# A nanobody against an EthD family reductase

The nanobody covers a helical stretch and a neighboring strand on a bacterial EthD family reductase. This surface offers charged side chains, small nonpolar patches and backbone groups available for hydrogen bonding.

Target sequence: MFKVIGIIKRPLGMDFDAFKTWWLTEHAPKVKQWPGLVKYTINLCTTPDQPFDGVAEVWFETRAAMDAVFDTPQGQYARAGATATASSLVILLSEEHPIVT

Starting nanobody: QVQLVESGGGLAQAGGSLRLSCAASGRTISDFEMAWFRQPPGKEREFVAAGRWSKGLIYYADSVKGRFTISRDNAKNTVYLQMNSLKPEDTAVYYCAAFDMRYDGGILLRTYWGQGTQVTVSS

The two are predicted to dock like this:
Amino acid sequence: MFKVIGIIKRPLGMDFDAFKTWWLTEHAPKVKQWPGLVKYTINLCTTPDQPFDGVAEVWFETRAAMDAVFDTPQGQYARAGATATASSLVILLSEEHPIVT
Amino acid sequence: QVQLVESGGGLAQAGGSLRLSCAASGRTISDFEMAWFRQPPGKEREFVAAGRWSKGLIYYADSVKGRFTISRDNAKNTVYLQMNSLKPEDTAVYYCAAFDMRYDGGILLRTYWGQGTQVTVSS
Repeated sequence: MFKVIGIIKRPLGMDFDAFKTWWLTEHAPKVKQWPGLVKYTINLCTTPDQPFDGVAEVWFETRAAMDAVFDTPQGQYARAGATATASSLVILLSEEHPIVT
Repeated sequence: QVQLVESGGGLAQAGGSLRLSCAASGRTISDFEMAWFRQPPGKEREFVAAGRWSKGLIYYADSVKGRFTISRDNAKNTVYLQMNSLKPEDTAVYYCAAFDMRYDGGILLRTYWGQGTQVTVSS
């Protein structure tokens, strides 16, 4: 399968619990609207003072659906919210290779 | 570095129109993904509109869709927000943002913000 990976660090001065609330309640509902989304997982860091605060994973069945998602209104809407909130953001477009199933 | 200055805010009546401008200096707006955000009184800043013109993509928050239009003029290095059919709930400080993205949006290097312009819509 194919995966959009979003790696996010909260803005300076934002409390981690506030960032968690924003991600799970404000941002995630926007990502749920993405066309072609099959699965969606948010991984929050369990300890403070890591390079980032969490990793989002969004699965797609096809490369074409993954490659086009940020060309859609829903993809752009979610991305605008993340770019305005994050102090650091990395987006990877990837092919998943399961090693242990 | 890019500096962003918003203008065109002010008082409007419900049903009226305003056009906001965001003049950029230091770098060309074509280097950025450009957006408008607003902060209503006593509320968090919220997304309004964004443009990724290299891809022909323009996106609006549901609350403004069909009423507001984002546009740009590369020659004037300026982004606009045309605000039609204004409502009292559109009252906010409006901010222009520039997102310095690389690798076709794969990494955010920095966000630049303007100082904001006040829009007040009376009933």

All structures and outcomes here come from computational prediction rather than measurement. Numbering is sequential along each chain, not by an antibody scheme. Each design mutates the running best, initially the starting nanobody, and residues are the nanobody's unless assigned to the target.

## CDR3 and CDR2 along the strand and helices

Does a design with leucine 108 to tyrosine and threonine 111 to serine bind less or more avidly than the running best? Far less avidly, by prediction. Leu108 rests against target Thr83 and Leu89 and pairs with the latter's backbone, while Thr111 hydrogen-bonds to the backbone of target Thr83. The variant cannot be placed reliably, so its contacts are unknown.

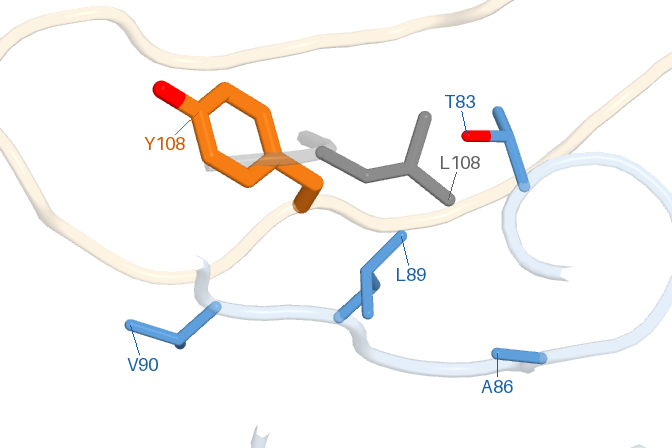
Leucine 108 to tyrosine near target Thr83 and Leu89, with the old side chain gray, the new one orange and target residues blue. The close-ups each come from a single predicted structure, whose polar contacts are dashed; only those that persist from model to model count as bonds in the text.

Are methionine 101 to phenylalanine and leucine 108 to isoleucine harmful or helpful? Very harmful, in the model. Both original residues touch target Thr83. The replacements are also hydrophobic, so shape may matter, but no dependable pose confirms this.

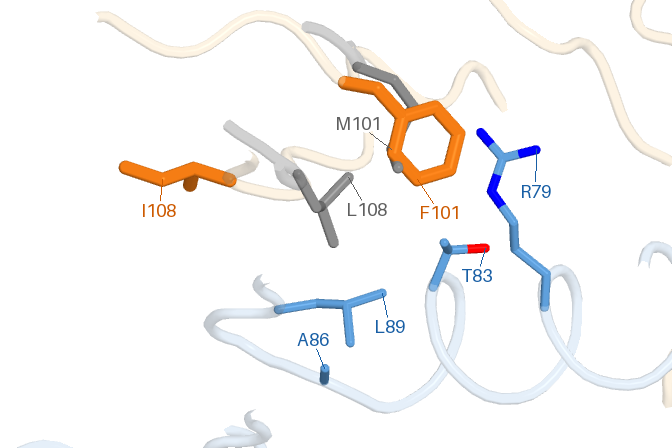
Leucine 108 to isoleucine and methionine 101 to phenylalanine, laid onto the earlier pose near target Arg79, Thr83 and Leu89.

Do leucine 57 to tyrosine and isoleucine 107 to threonine improve binding, or are they a liability? They are a predicted liability. Leu57 lies against target Asp71 and Ile107 against target Val90. Either contact could suffer, but the variant's placement is uncertain.

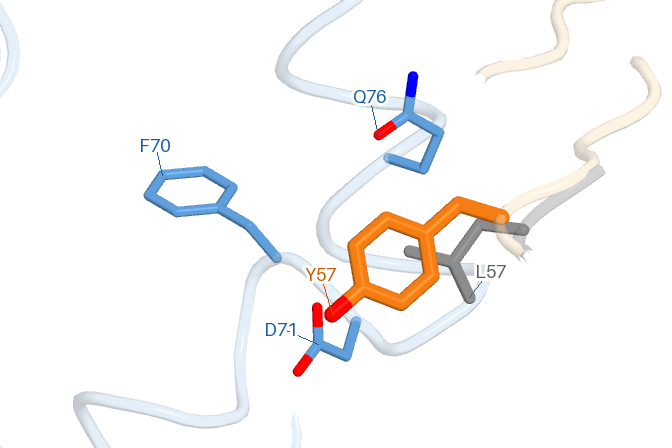
Leucine 57 to tyrosine, laid onto the earlier pose near target Phe70, Asp71 and Gln76.

How do methionine 101 to phenylalanine and arginine 102 to aspartate change binding? They erode predicted binding. Met101 meets target Thr83, whereas Arg102 has no steady partner, and no trustworthy pose emerges. Phe101 has now appeared in two losing designs, though never alone.

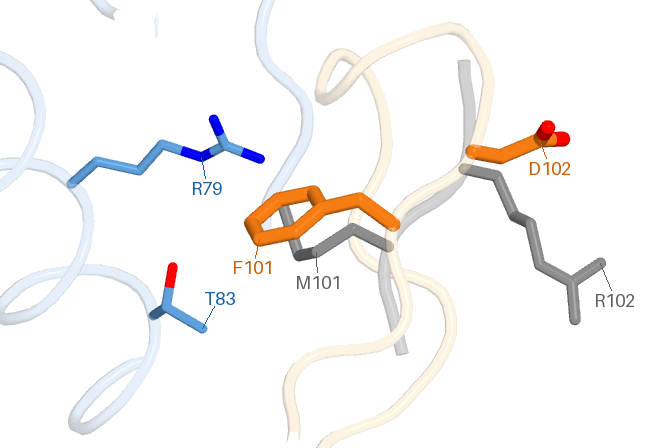
Methionine 101 to phenylalanine and arginine 102 to aspartate, with target Arg79 and Thr83.

With arginine 52 to serine, tyrosine 59 to lysine, phenylalanine 99 to histidine and glycine 106 to glutamate, is binding less or more avid? Much less avid, as modelled. Tyr59 covers target Pro73, Gln76 and Tyr77, and Phe99 touches target Thr83. Disturbing these contacts may outweigh removing Arg52's like charge near target Arg79, although the new arrangement is unresolved.

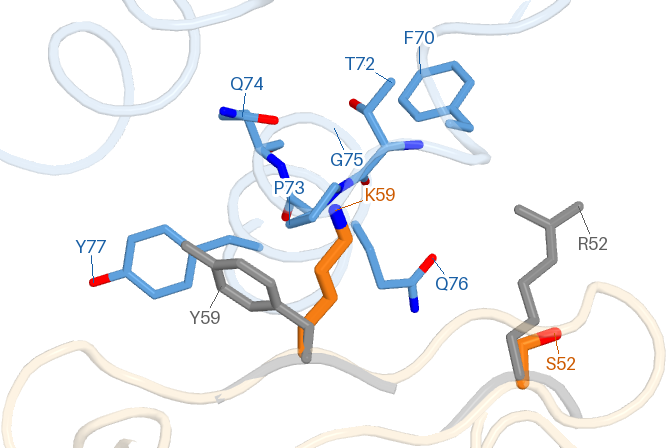
Tyrosine 59 to lysine and arginine 52 to serine, laid onto the earlier pose near target Pro73, Gln76 and Tyr77.

Do alanine 50 to histidine and threonine 111 to glutamine harm or help the complex? They are predicted to harm it greatly. Ala50 has no consistent target contact, and Thr111 bonds to the backbone of target Thr83. Larger side chains may fit poorly, but there is no reliable pose to check.

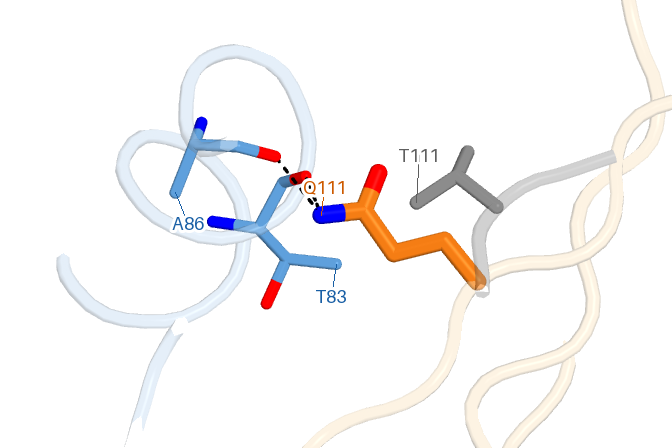
Threonine 111 to glutamine near target Thr83 and Ala86.

Are glycine 106 to leucine and threonine 111 to arginine an improvement or a liability? Neither; predicted binding is about the same. Leu106 keeps the backbone bond to target Ile91 and adds packing against target Ile91 and Leu93. Arg111 hydrogen-bonds to the backbone of target Thr83, Ala84 and Ala86. The extra contacts bring no clear gain, and the starting nanobody remains the running best.

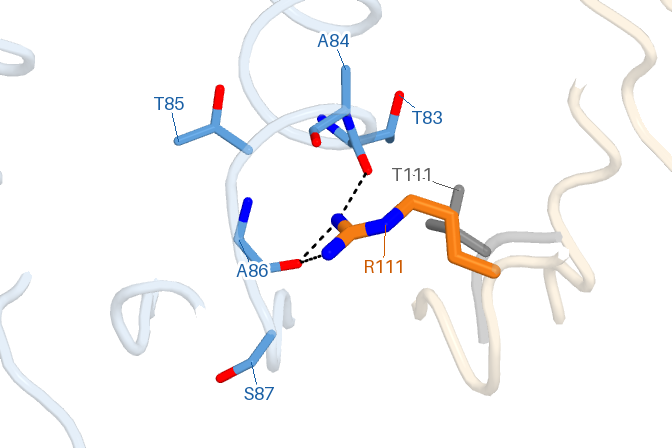
Threonine 111 to arginine near target Thr83, Ala84 and Ala86.

## Around target Asp71 and Arg79

What do leucine 57 to isoleucine, tyrosine 59 to phenylalanine, phenylalanine 99 to glutamate and glycine 105 to threonine do to binding? They boost predicted binding greatly, and all carry forward. Where Phe99 only leaned on target Thr83, Glu99 also hydrogen-bonds to it and forms a salt bridge with target Arg79. Ile57 still meets target Asp71, Phe59 loses target Tyr77, and Thr105 only grazes the surface.

The pose shifts, giving Arg52 a salt bridge to target Asp71 and costing Gly106 its backbone bond. Better charge pairing plausibly explains the gain, though no mutation is isolated.

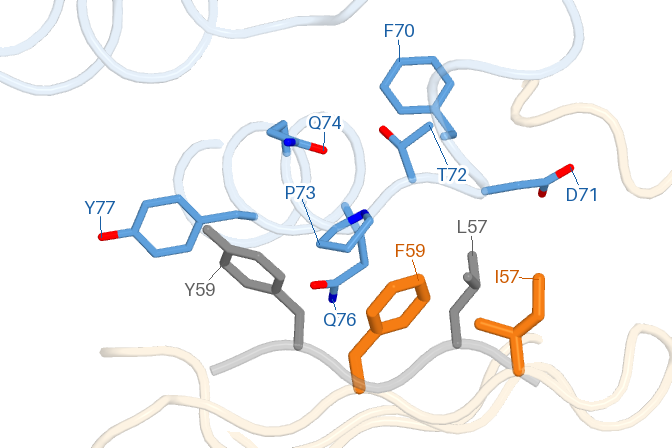
Tyrosine 59 to phenylalanine and leucine 57 to isoleucine near target Asp71, Pro73, Gln76 and Tyr77.

Do isoleucine 57 to leucine and aspartate 104 to asparagine make binding less or more avid? More avid, by prediction, and this becomes the running best. Residue 57 touches target Asp71 either way, and residue 104 has no steady partner, so the contacts do not explain the gain.

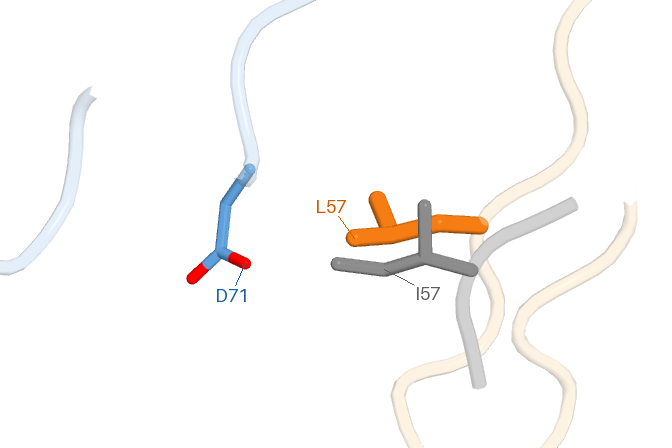
Isoleucine 57 to leucine beside target Asp71.

Are arginine 52 to histidine, glutamate 99 to aspartate, tyrosine 103 to phenylalanine and threonine 111 to phenylalanine harmful or helpful? Very harmful, the model indicates, with no credible placement. In the running best, Tyr103 nestles against target Phe70, Arg79, Ile91 and Leu93 and hydrogen-bonds to that arginine. The mutations remove its hydroxyl and may also compromise the salt bridges of Arg52 and Glu99.

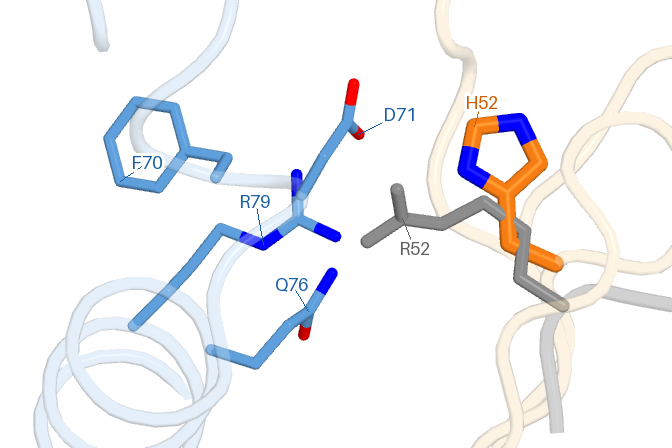
Arginine 52 to histidine near target Phe70, Asp71 and Arg79.

Do leucine 57 to arginine and tyrosine 103 to phenylalanine improve binding, or are they a liability? They are a large predicted liability. Despite its opposite charge, Arg57 only brushes target Asp71, Leu57's packing partner. Phe103 loses the tyrosine's contacts, and Arg52 loses its bond to the backbone of target Phe70. The hydroxyl may anchor the ring, but either mutation could be responsible.

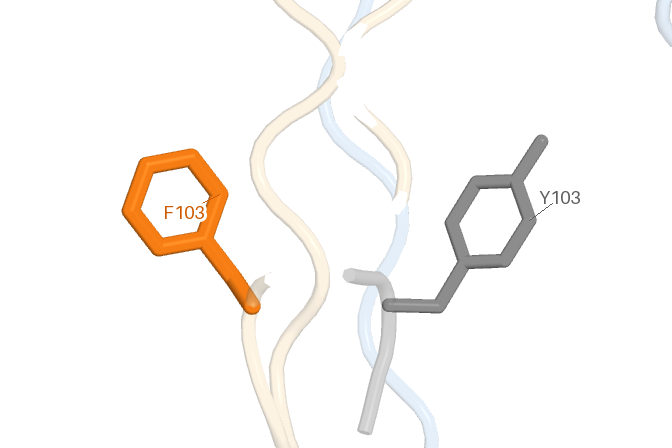
Tyrosine 103 to phenylalanine, with the old binder laid onto the new pose and no target residue close enough to draw.

How is binding affected by leucine 57 to phenylalanine, tyrosine 103 to tryptophan, leucine 109 to valine and threonine 111 to tyrosine? Computed binding erodes sharply. Bulkier aromatics replace residues touching target Asp71, Arg79 and Thr83. Crowding is plausible, but the pose is too uncertain to show it.

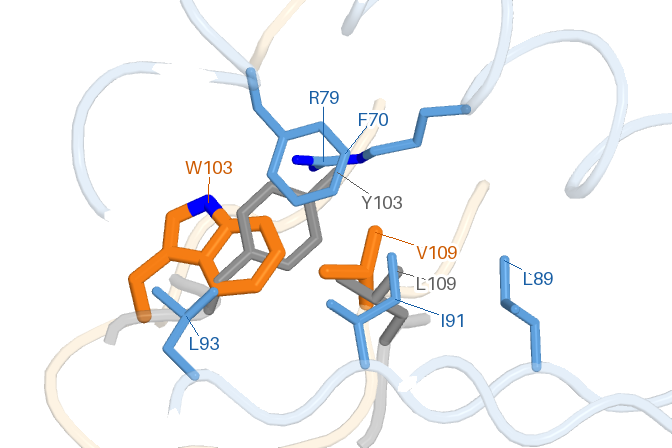
Tyrosine 103 to tryptophan and leucine 109 to valine near target Phe70, Arg79, Leu89 and Ile91.

Does a design with glutamate 99 to tryptophan and asparagine 104 to phenylalanine bind less or more avidly? Less avidly, as modelled. Trp99 spreads over target Arg79, Ala80 and Thr83 and keeps a hydrogen bond to the threonine, but the salt bridge is gone. Residue 104 stays unengaged, which suggests that packing at 99 is a poor substitute for charge.

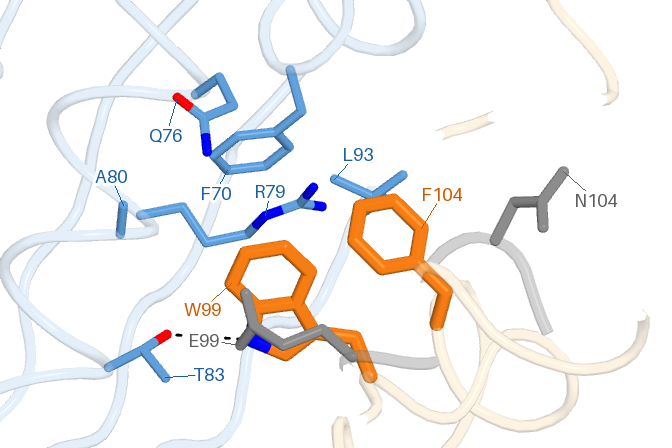
Glutamate 99 to tryptophan and asparagine 104 to phenylalanine, with target Arg79, Ala80 and Thr83.

Do isoleucine 58 to threonine, phenylalanine 59 to tyrosine, tyrosine 103 to serine and asparagine 104 to serine harm or help? They severely harm the predicted complex. Tyr59 gains a bond to the backbone of target Asp71 but leaves target Pro73, and residues 58 and 104 remain without steady partners. Ser103 keeps none of the tyrosine's contacts, probably the main cost.

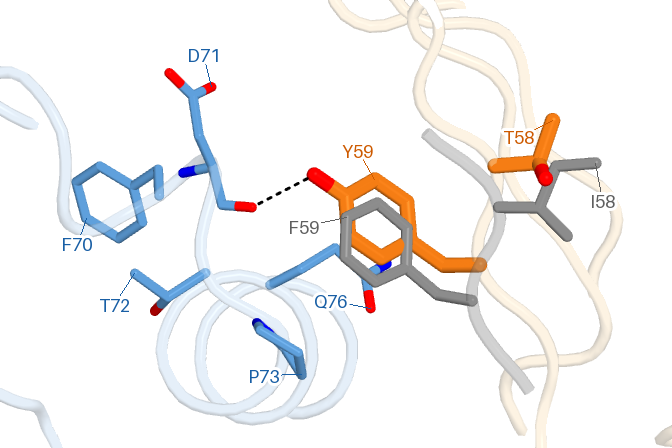
Phenylalanine 59 to tyrosine and isoleucine 58 to threonine near target Asp71, Pro73 and Gln76.

## Around target Ile91 and Phe70

Are threonine 105 to glycine and isoleucine 107 to glycine an improvement or a liability? They improve predicted binding and carry forward. Neither old residue holds the target steadily. Gly105 makes only glancing contact, but Gly107 pairs backbone to backbone with target Ile91, as Leu109 now does with target Leu89. Asn104 also reaches target Asp67. Glycine's flexibility may let CDR3 settle along the strand.

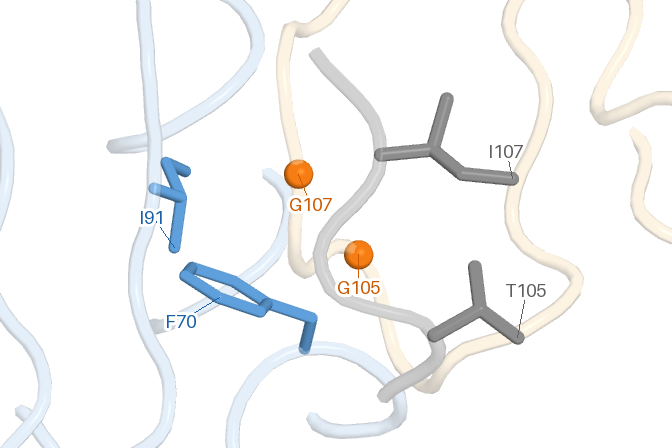
Isoleucine 107 to glycine and threonine 105 to glycine near target Phe70 and Ile91.

How do arginine 52 to proline and glycine 105 to glutamate change binding? They are expected to erode it greatly. Pro52 loses the arginine's salt bridge to target Asp71 and its bond to the backbone of target Phe70, a likely cause. Glu105 merely skims target Leu93, and Asn104 leaves target Asp67.

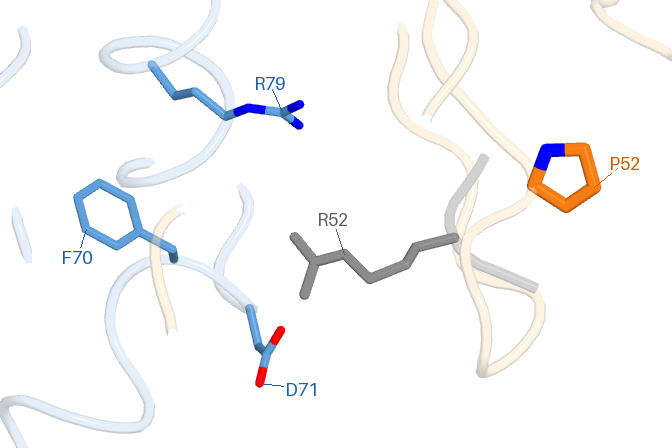
Arginine 52 to proline near target Phe70, Asp71 and Arg79.

With arginine 52 to phenylalanine and leucine 57 to phenylalanine, is binding less or more avid? Far less avid, by prediction. Both original residues engage target Asp71, and phenylalanine cannot supply a salt bridge. That explanation is tentative, since no reliable pose results.

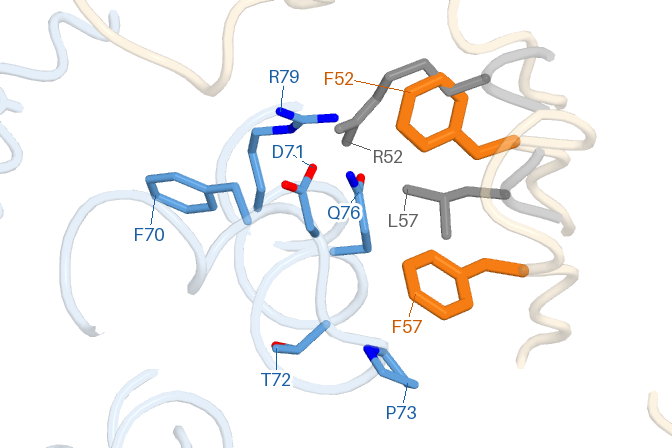
Arginine 52 to phenylalanine and leucine 57 to phenylalanine near target Phe70, Asp71 and Arg79.

## The whole interface

The overall best design carries tyrosine 59 to phenylalanine, phenylalanine 99 to glutamate, aspartate 104 to asparagine and isoleucine 107 to glycine. It is predicted to bind far better than the start, with a confidently modelled interface.

Final nanobody: QVQLVESGGGLAQAGGSLRLSCAASGRTISDFEMAWFRQPPGKEREFVAAGRWSKGLIFYADSVKGRFTISRDNAKNTVYLQMNSLKPEDTAVYYCAAEDMRYNGGGLLRTYWGQGTQVTVSS

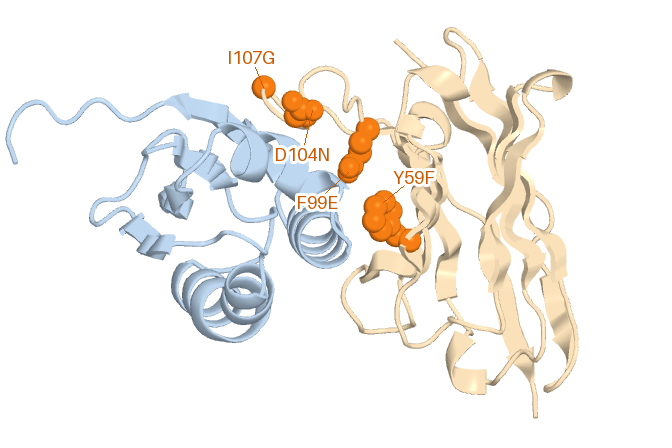
The final complex, with the target pale blue, the binder pale orange and side chains that differ from the start as orange spheres.

The predictions favor complementary charges on the helical surface: Glu33 and Glu99 for target Arg79, and Arg52 and Lys55 for target Asp71. Around them, they favor nonpolar cover, with Leu57 and Phe59 beside target Asp71, and framework Phe37, Phe47 and Trp113 over the patch around target Ala80 and Thr83. Along the strand, they favor glycines at 105 and 107 and hydrophobic Leu109, with backbone pairing to target Leu89 and Ile91.

They disfavor designs that remove the charge at 52 or 99, or put an aromatic or arginine at 57. Every design replacing Tyr103 also fares badly, although it is not among the final design's steady contacts. Because mutations always come in combination, each single-position preference remains an inference.